The target was a UPF0033 domain-containing protein from Pseudomonadota.

Target sequence: MSDNEQDISVIGSSCPVPLIKLSQAVAEMAQGETLTITGDDPIFEVGVRDFCEANGHEILDVKVHAGGRIEIHIKV

Starting antibody Fv, numbered sequentially along each chain: VH: QVQLVQSGAEVRKPGASVTVSCKTSGYTYGAYLFVWVRQAPGQGLEWMGVIFYNVPYAYFAQKFKGRVTLTRDTSTSTVFMELSSLRSDDTAIYYCARIYWPFGSNDDEDQGNFWGQGTLVTVSS VL: DIVMTQSPLSLPVTPGEAASISCRSSQSLLDDDGLIFLDWYLQKPGQSPQLLIYLASNRYTGVPHRFSGSGSGTEFTLKISRVEAEDVGVYYCMQWLSGYTFGQGTKVEIK

Computed backbone of the complex, before any changes:
């Protein structure tokens, strides 16, 4: 069940899983659609920012939660 | 068909560095990652690091952090592994692999598990 | 770091006999989507590793049906229903939920 706003959790995983799941989700999306990805790996946010920069996606918001969890809202 | 072709065998002295290349032929766009694994004589498989092909992002096994560098040259479809400050126990066959992409956006050439032929690196005085 | 432990480390078999290899992870390999990040590889003598089973239970393309994988979050099993001479080699489980970690390997050989 996918719509224009996906919500992906990669909590408990680290490289390579977060960027694999992000890449796969983006591949099924049209330009302008949005998704949210949440992870807790120490380099999770850096990896997502590098992915978005390399592929021309826009980071709309970054929310920091307890336990090192970071929620990132992305426009493709 | 995707193939991974690695550079030839290397001999080095302790303290030197070595670079092993891994060239992919065939279809290479998409979110690929390349994993480097080594195998010392008579031993098991040991992961060294991973690099994403489309993103300048690499992640290393803790054991090799600070000694291994992974890079890519997208114009030549080649990834590189450099191991520095070599020791005799770095003698091993070094493999590159494009790990299976189980969540791919299509079911054709972007899916598969491909391994290079291996590169023997011998470190001796 | 996730530790992968295989047993047995050596498995002599008679052709036609079933074989079972166990793999245990130090933490769950199950993610929030219900995927289990555990693969099985075979390395035949003198060859590069080849994928047999991915995500715990899925046979990779071209792998004979005598190979099957099963498991839960920390306990995994590879079974070969009827071992053939071409199945000799070293079998590795590998987790990839967080980095990549291989088990020690299980050497399957004809006795």
């Amino acid at each position: 069940m996918s719509d224009n706003e996906q919500d992906i959790s990669v909590i408990g995983s680290s490289c390579p899983v977060p960027l694999i799941k992000l890449s796969q989700a983006v591949a099924e999306m049209a330009q302008g659609e949005t998704l949210t990805i949440t992870g807790d790996d120490p380099i999770f946010e850096v990896g997502v920012r590098d992915f978005c920069e390399a592929n021309g996606h826009e980071i709309l918001d970054v929310k920091v939660h307890a336990g090192g969890r970071i929620e990132i809202h992305i426009k493709v | 068909q995707v193939q991974l072709v690695q550079s030839g065998a290397e001999v080095r002295k302790p303290g030197a560095s070595v670079t092993v290349s891994c060239k992919t032929s065939g279809y290479t766009y998409g979110a690929y990652l390349f994993v480097w694994v080594r195998q010392a004589p008579g031993q098991g498989l040991e992961w060294m690091g991973v690099i994403f092909y489309n993103v300048p992002y690499a992640y290393f096994a803790q054991k090799f952090k600070g000694r291994v560098t992974l890079t890519r040259d997208t114009s030549t479809s080649t990834v590189f592994m450099e191991l520095s400050s070599l020791r005799s126990d770095d003698t091993a066959i070094y493999y590159c692999a494009r790990i299976y992409w189980p969540f791919g956006s299509n079911d054709d050439e972007d899916q598969g598990n491909f391994w290079g032929q291996g590169t023997l690196v011998t470190v001796s005085s | 770091d996730i530790v992968m432990t295989q047993s047995p480390l050596s498995l002599p078999v008679t052709p036609g006999e079933a074989a079972s290899i166990s793999c245990r992870s130090s933490q769950s390999l199950l993610d929030d989507d219900g995927l289990i990040f555990l693969d099985w590889y075979l390395q035949k003598p003198g060859q590069s590793p080849q994928l047999l089973i991915y995500l715990a239970s899925n046979r990779y393309t071209g792998v004979p049906h005598r190979f099957s994988g099963s498991g839960s979050g920390t306990e995994f099993t590879l079974k070969i229903s009827r071992v053939e001479a071409e199945d000799v080699g070293v079998y590795y489980c590998m987790q990839w939920l967080s980095g990549y970690t291989f088990g020690q390997g299980t050497k399957v050989e004809i006795k």

All structures and binding effects here were computed rather than measured.

When light D32->V and light F37->Y were introduced into the starting design in round 1, predicted binding declined sharply. Light D32 had hydrogen-bonded to target S9, and light F37 had rested against target V17. Valine cannot make that side-chain bond, and tyrosine adds a hydroxyl near a nonpolar contact. Either might have mattered, but the variant could not be placed reliably on the target.

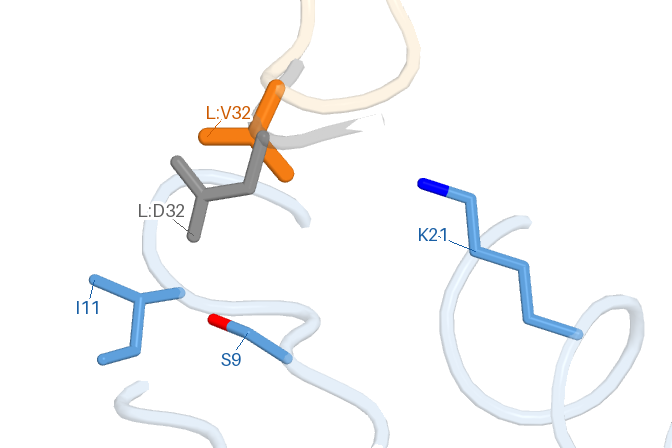
Light D32->V near target S9, I11 and K21, with the old side chain gray, the new one orange and target residues blue. In every panel, a dashed line is a polar contact in that particular model; only those that persist from model to model count as bonds in the text.

Round 2 brought heavy F103->S and light G99->I. They left predicted binding about the same and were not kept. Serine gave up heavy F103's contacts with target I20 and Q24, while light I99 retained the backbone hydrogen bond to target C15, which requires no particular side chain. The heavy F103 ring looked dispensable here, unless the two mutations offset each other.

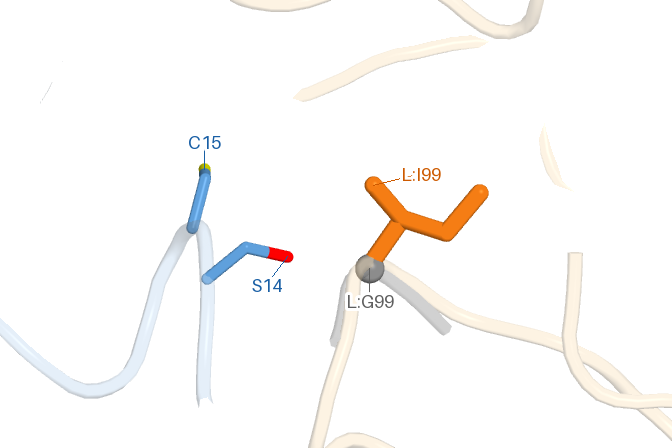
Light G99->I beside target S14 and C15.

In round 3, the heavy Y100->E and heavy W101->Y variant's predicted affinity rose above the start, making it the running best. Heavy position 100 had no stable target contact before or after. The smaller ring at heavy 101 kept target I20 but lost S23. The loop's contacts also shifted: heavy F103 traded packing on target I20 and Q24 for A27, and heavy S105 gained a backbone hydrogen bond to target E28. Light W96 lost target I20. A better-seated CDR-H3 might explain the gain, though neither mutation could be credited alone.

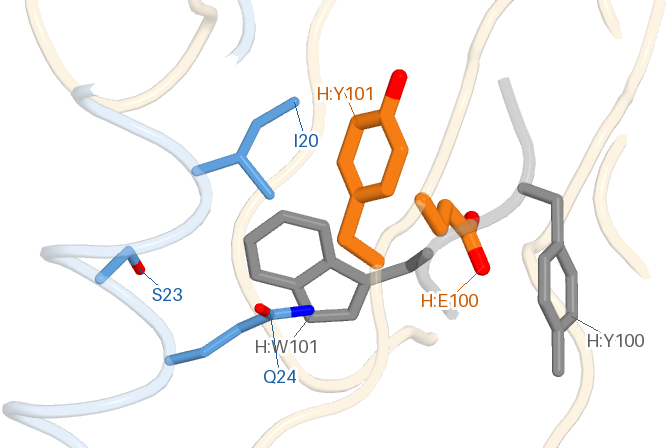
Heavy W101->Y and Y100->E, with target I20, S23 and Q24.

Once the running best took on heavy G104->S and light W96->F in round 4, its modelled engagement was badly impaired. Light W96 had spanned target P16 and V17, whereas the smaller phenylalanine reached only P16. Heavy S104 lost glycine's faint contacts, the new links to target A27 and E28 disappeared, and light D32 stopped hydrogen-bonding to target S9. Poorer coverage of the nonpolar helix surface plausibly contributed.

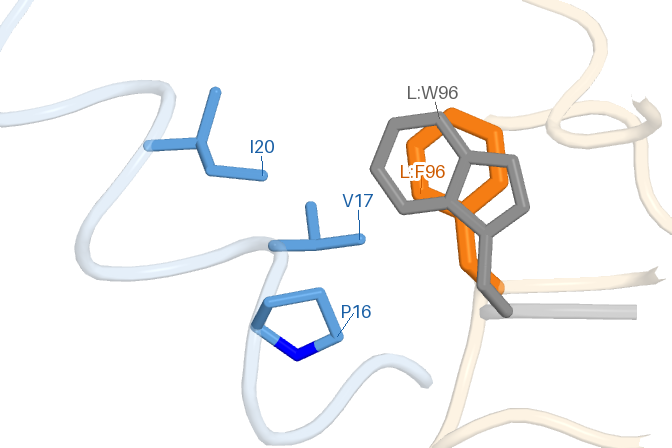
Light W96->F near target P16, V17 and I20.

When heavy Y59->Q and heavy Y101->F went into the running best in round 5, computed binding fell steeply. Heavy Y59 had covered target C15 and I43, but the polar glutamine held only C15, suggesting that a useful hydrophobic contact had gone. Heavy F101 still met target I20. Heavy F103 picked up target Q24, and heavy S105 lost its bond to target E28.

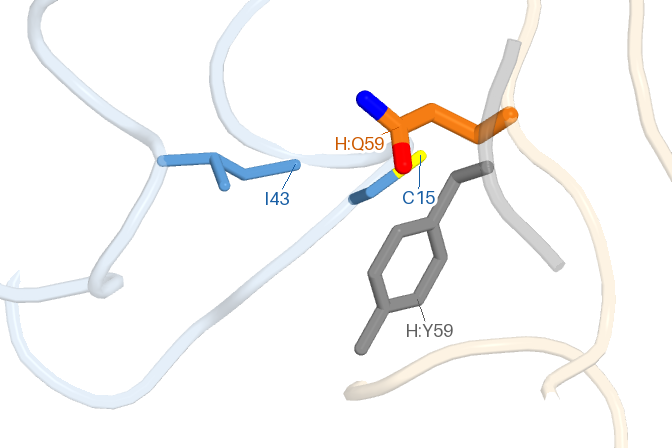
Heavy Y59->Q beside target C15 and I43.

Round 6 paired heavy Y101->F with heavy G104->S, which hurt predicted binding. Heavy F101 reached target S23 as well as I20, and heavy S104 just grazed target Q24. However, the loop lost its hold on target A27 and E28, and light W96 came off target P16. Removing a hydroxyl or replacing a flexible glycine may have changed how the loop sat.

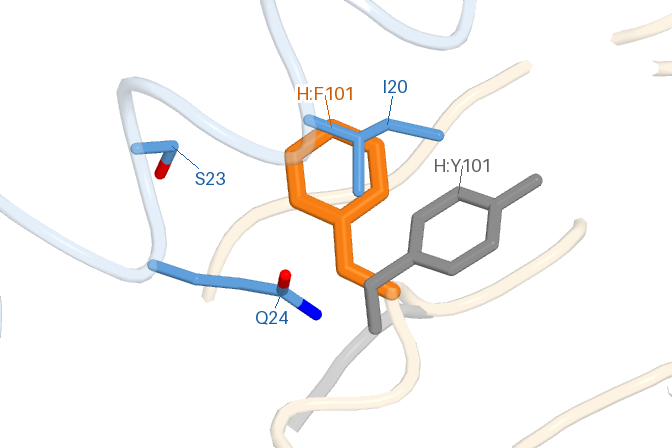
Heavy Y101->F with target I20, S23 and Q24.

The round 7 variant, heavy F103->Y with light Y100->T, stayed roughly level with the running best in predicted affinity and was not carried forward. Either ring at heavy 103 lay against target A27. The short threonine lost light Y100's contact with target P16, which light W96 also left. Light D32 gained packing against target S9, while heavy V55 lost target D50 and heavy S105 lost target E28. Apparently some contacts could go at little net cost.

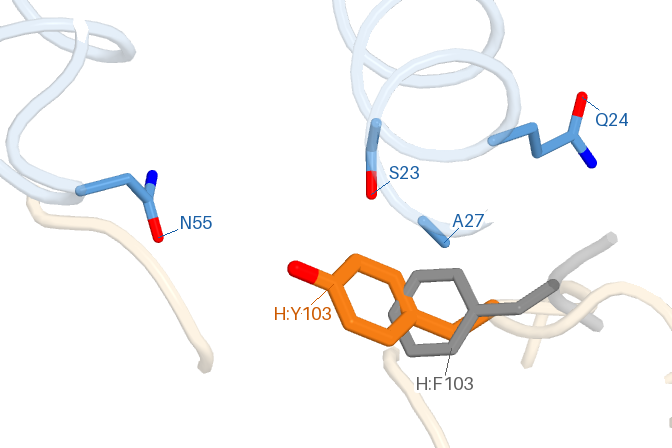
Heavy F103->Y near target S23, Q24, A27 and N55.

With heavy Y59->F and heavy G104->H in round 8, the binder's expected engagement was preserved, and the running best stayed in place. Heavy F59 covered target C15 and I43 just as tyrosine had, suggesting that the ring mattered more than its hydroxyl. Heavy H104 found no lasting contact. The bond from heavy S105 to target E28 again vanished without an evident penalty, so it was unlikely to explain round 3 by itself.

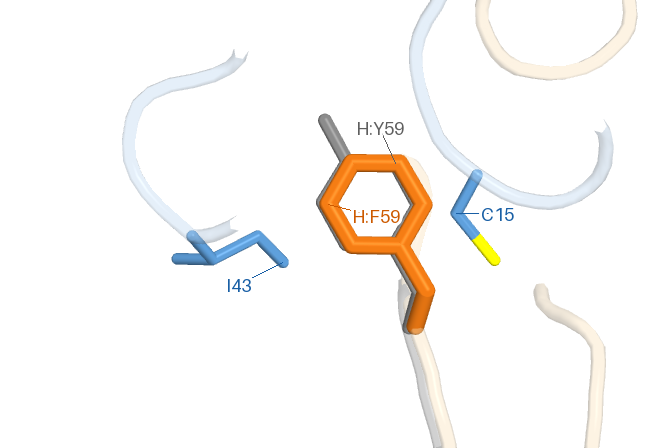
Heavy Y59->F beside target C15 and I43.

When round 9 introduced heavy Y59->I and light L97->H, predicted binding dropped far below the running best. Like glutamine, isoleucine at heavy 59 kept target C15 and lost I43, so hydrophobicity without a ring's reach seemed insufficient. Light L97 had leaned on target S13 and made a backbone hydrogen bond with S14, but histidine only skimmed that loop. Heavy V55 also lost target D50, and light W96 lost target P16.

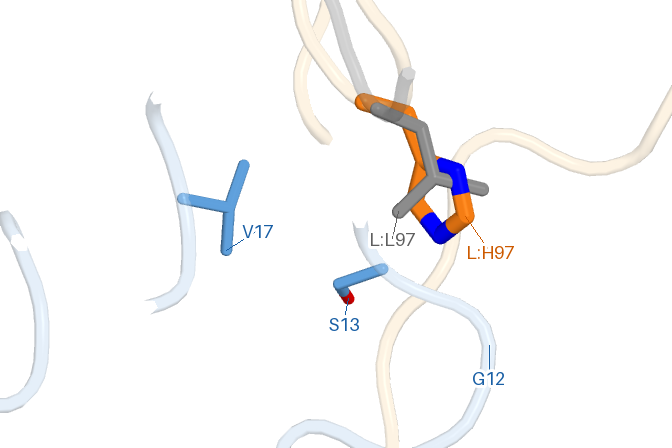
Light L97->H near target G12, S13 and V17.

Next came heavy F103->Y and light F37->D in round 10. They hurt modelled binding severely. Heavy Y103 kept target A27 and had been tolerated in round 7, which pointed toward light D37. Aspartate hardly reached target V17 and put a charge where a ring had covered a nonpolar side chain. Light W96 lost target P16, and new contacts from light D32 to target S9 and the I11 backbone evidently did not compensate.

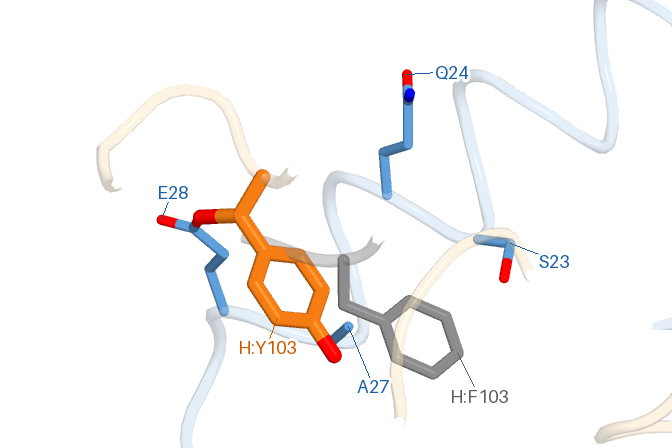
Heavy F103->Y with target S23, Q24, A27 and E28.

In round 11, the light D33->Y and light W96->F variant's computed affinity sank far below the running best. No dependable bound structure emerged, leaving only the old contacts to go on. Light D33 had formed a salt bridge with target K21, which neutral tyrosine cannot replace, and light W96 had covered target P16 and V17. Shrinking that tryptophan had now accompanied two large losses.

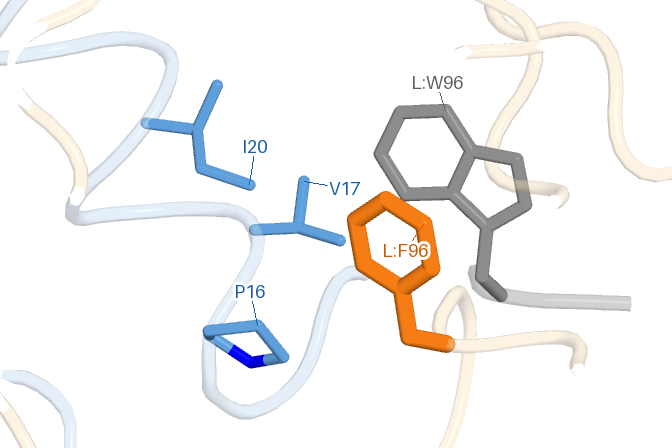
Light W96->F with target P16, V17 and I20.

After the binder took on heavy Y57->M and light Y100->G in round 12, its predicted engagement was impaired. Methionine preserved heavy Y57's contacts with target L19, I43 and G47. Light G100 and light W96 both lost target P16, and CDR-H3 let go of target A27 and E28. Since round 7 had tolerated the same P16 losses, glycine's flexibility or the methionine might have been responsible, but the contacts did not settle it.

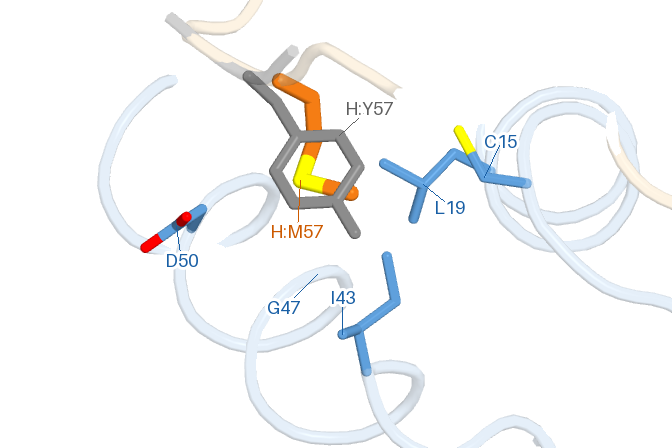
Heavy Y57->M among target C15, L19, I43, G47 and D50.

When heavy A31->N and heavy Y101->F entered the running best in round 13, modelled binding declined. Asparagine turned a glancing contact with target S23 into a hydrogen bond, heavy F101 stayed on target I20, and light W96 regained I20. Only the seemingly expendable bond to target E28 was lost, so the contacts explained little. A new hydrogen bond can bring little benefit when both partners must give up water to form it.

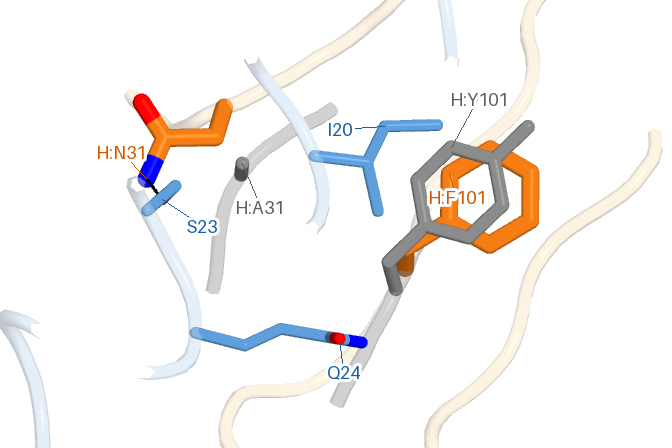
Heavy Y101->F and A31->N, with target I20, S23 and Q24.

Round 14 combined heavy Y101->F with light D32->S, and the pair weakened predicted binding. Heavy F101 only brushed target I20 and Q24, while light S32 kept a hydrogen bond to target S9, through that residue's backbone. Contacts with target D50 and E28 went too, as did light W96's with target P16. All four variants carrying heavy F101 had fared worse, which suggested a role for the tyrosine hydroxyl, although that mutation was never tested alone.

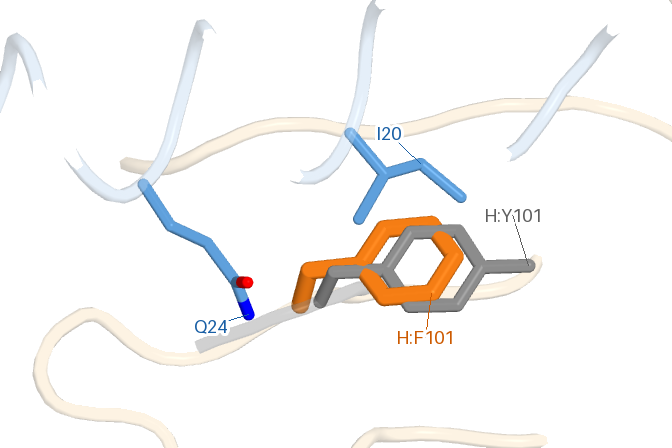
Heavy Y101->F beside target I20 and Q24.

The round 15 variant, heavy G104->Y with light F37->A, fell below the running best in expected affinity. Neither new side chain held a stable target contact. Light W96 gained target I20, and heavy S105 lost target E28. Because a bulky histidine had been tolerated at heavy 104, the likelier cause was removal of the light F37 ring from target V17.

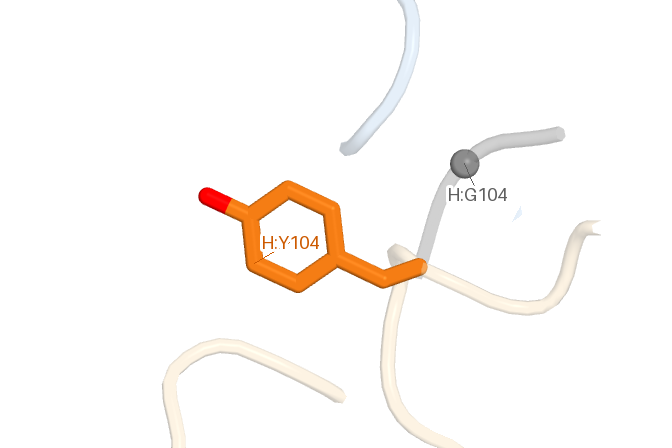
Heavy G104->Y, with the old binder laid onto the new pose and no target residue close enough to draw.

With light L97->F and light S98->G in round 16, computed engagement was impaired. Light F97 kept leucine's contacts with target S13 and S14 and added G12, but glycine removed light S98's hydrogen bond to target S14. Heavy F103 gained target Q24 and light W96 gained target I20, while the bond to target E28 went. The missing serine bond, or a looser CDR-L3, may have outweighed the extra packing.

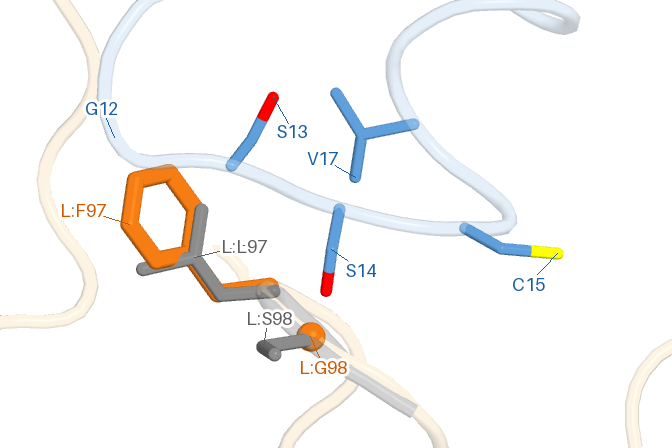
Light L97->F and S98->G along target G12, S13, S14, C15 and V17.

When heavy Y57->I and heavy I99->M were introduced in round 17, predicted binding improved, and both were kept. Heavy Y57 had contacted target L19, I43 and G47, whereas the branched isoleucine met L19, D50 and F51, taking over the latter two from heavy V55. Heavy Y59 added target L19, heavy Y101 gained a backbone hydrogen bond to target Q24, and heavy F103 moved from target A27 back to I20. A closer hydrophobic fit around target L19 and F51 was a plausible reason. Heavy 99 had no stable target contact with either side chain, but methionine could have helped by reshaping the loop.

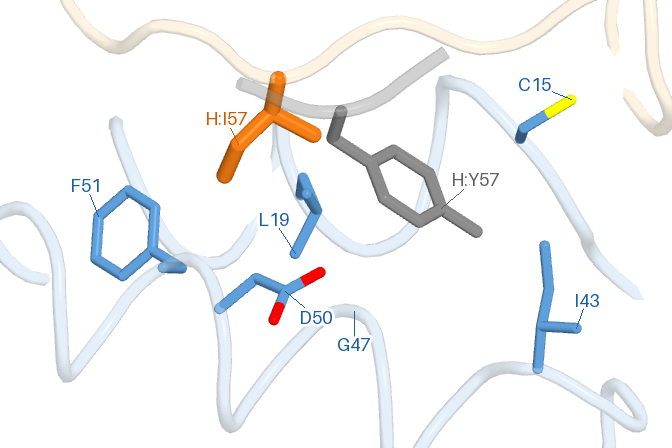
Heavy Y57->I among target L19, I43, G47, D50 and F51.

The round 17 design was the best overall, with a confidently modelled interface and far better predicted binding than the start. It carried heavy Y57->I, I99->M, Y100->E and W101->Y, with the light chain unchanged.

Final sequence: VH: QVQLVQSGAEVRKPGASVTVSCKTSGYTYGAYLFVWVRQAPGQGLEWMGVIFYNVPIAYFAQKFKGRVTLTRDTSTSTVFMELSSLRSDDTAIYYCARMEYPFGSNDDEDQGNFWGQGTLVTVSS VL: DIVMTQSPLSLPVTPGEAASISCRSSQSLLDDDGLIFLDWYLQKPGQSPQLLIYLASNRYTGVPHRFSGSGSGTEFTLKISRVEAEDVGVYYCMQWLSGYTFGQGTKVEIK

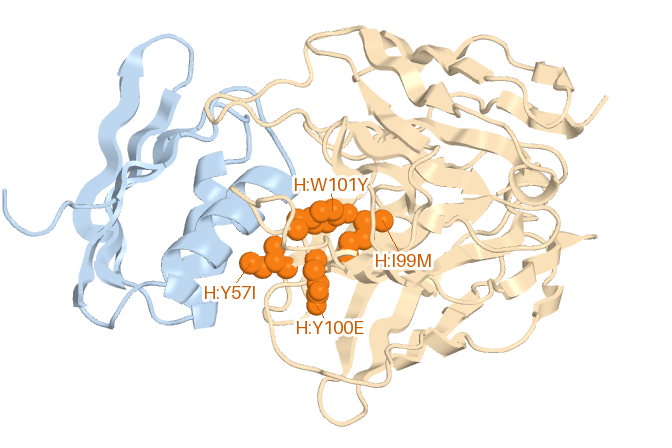
The whole final complex, with the target pale blue, the binder pale orange and side chains that differ from the start as orange spheres.

For this target, the predictions favored broad nonpolar coverage of its P16, V17, L19 and I20. Heavy L33 and F52 supplied part of that, though neither was varied, and the aromatic light F37 and W96 covered target V17. The preferred heavy chain had a branched hydrophobe at 57 against target L19 and F51, an aromatic ring at 59 spanning target C15 and I43, and tyrosine at 101 against target I20. Around that patch, the best design retained acidic light D31 and D33 for target K21, light D32 for target S9, light S98 for target S14, and backbone hydrogen bonds from light L97 and G99 to target S14 and C15. Heavy 103, light 99 and light 100 each tolerated some side-chain change.

The predictions argued against replacing light F37, shrinking light W96, removing the ring at heavy 59 or the hydroxyl at heavy 101, and disturbing the light chain's polar contacts. Because every round changed two residues, these position-by-position preferences remained inferences, strongest where the same pattern recurred with different partner mutations.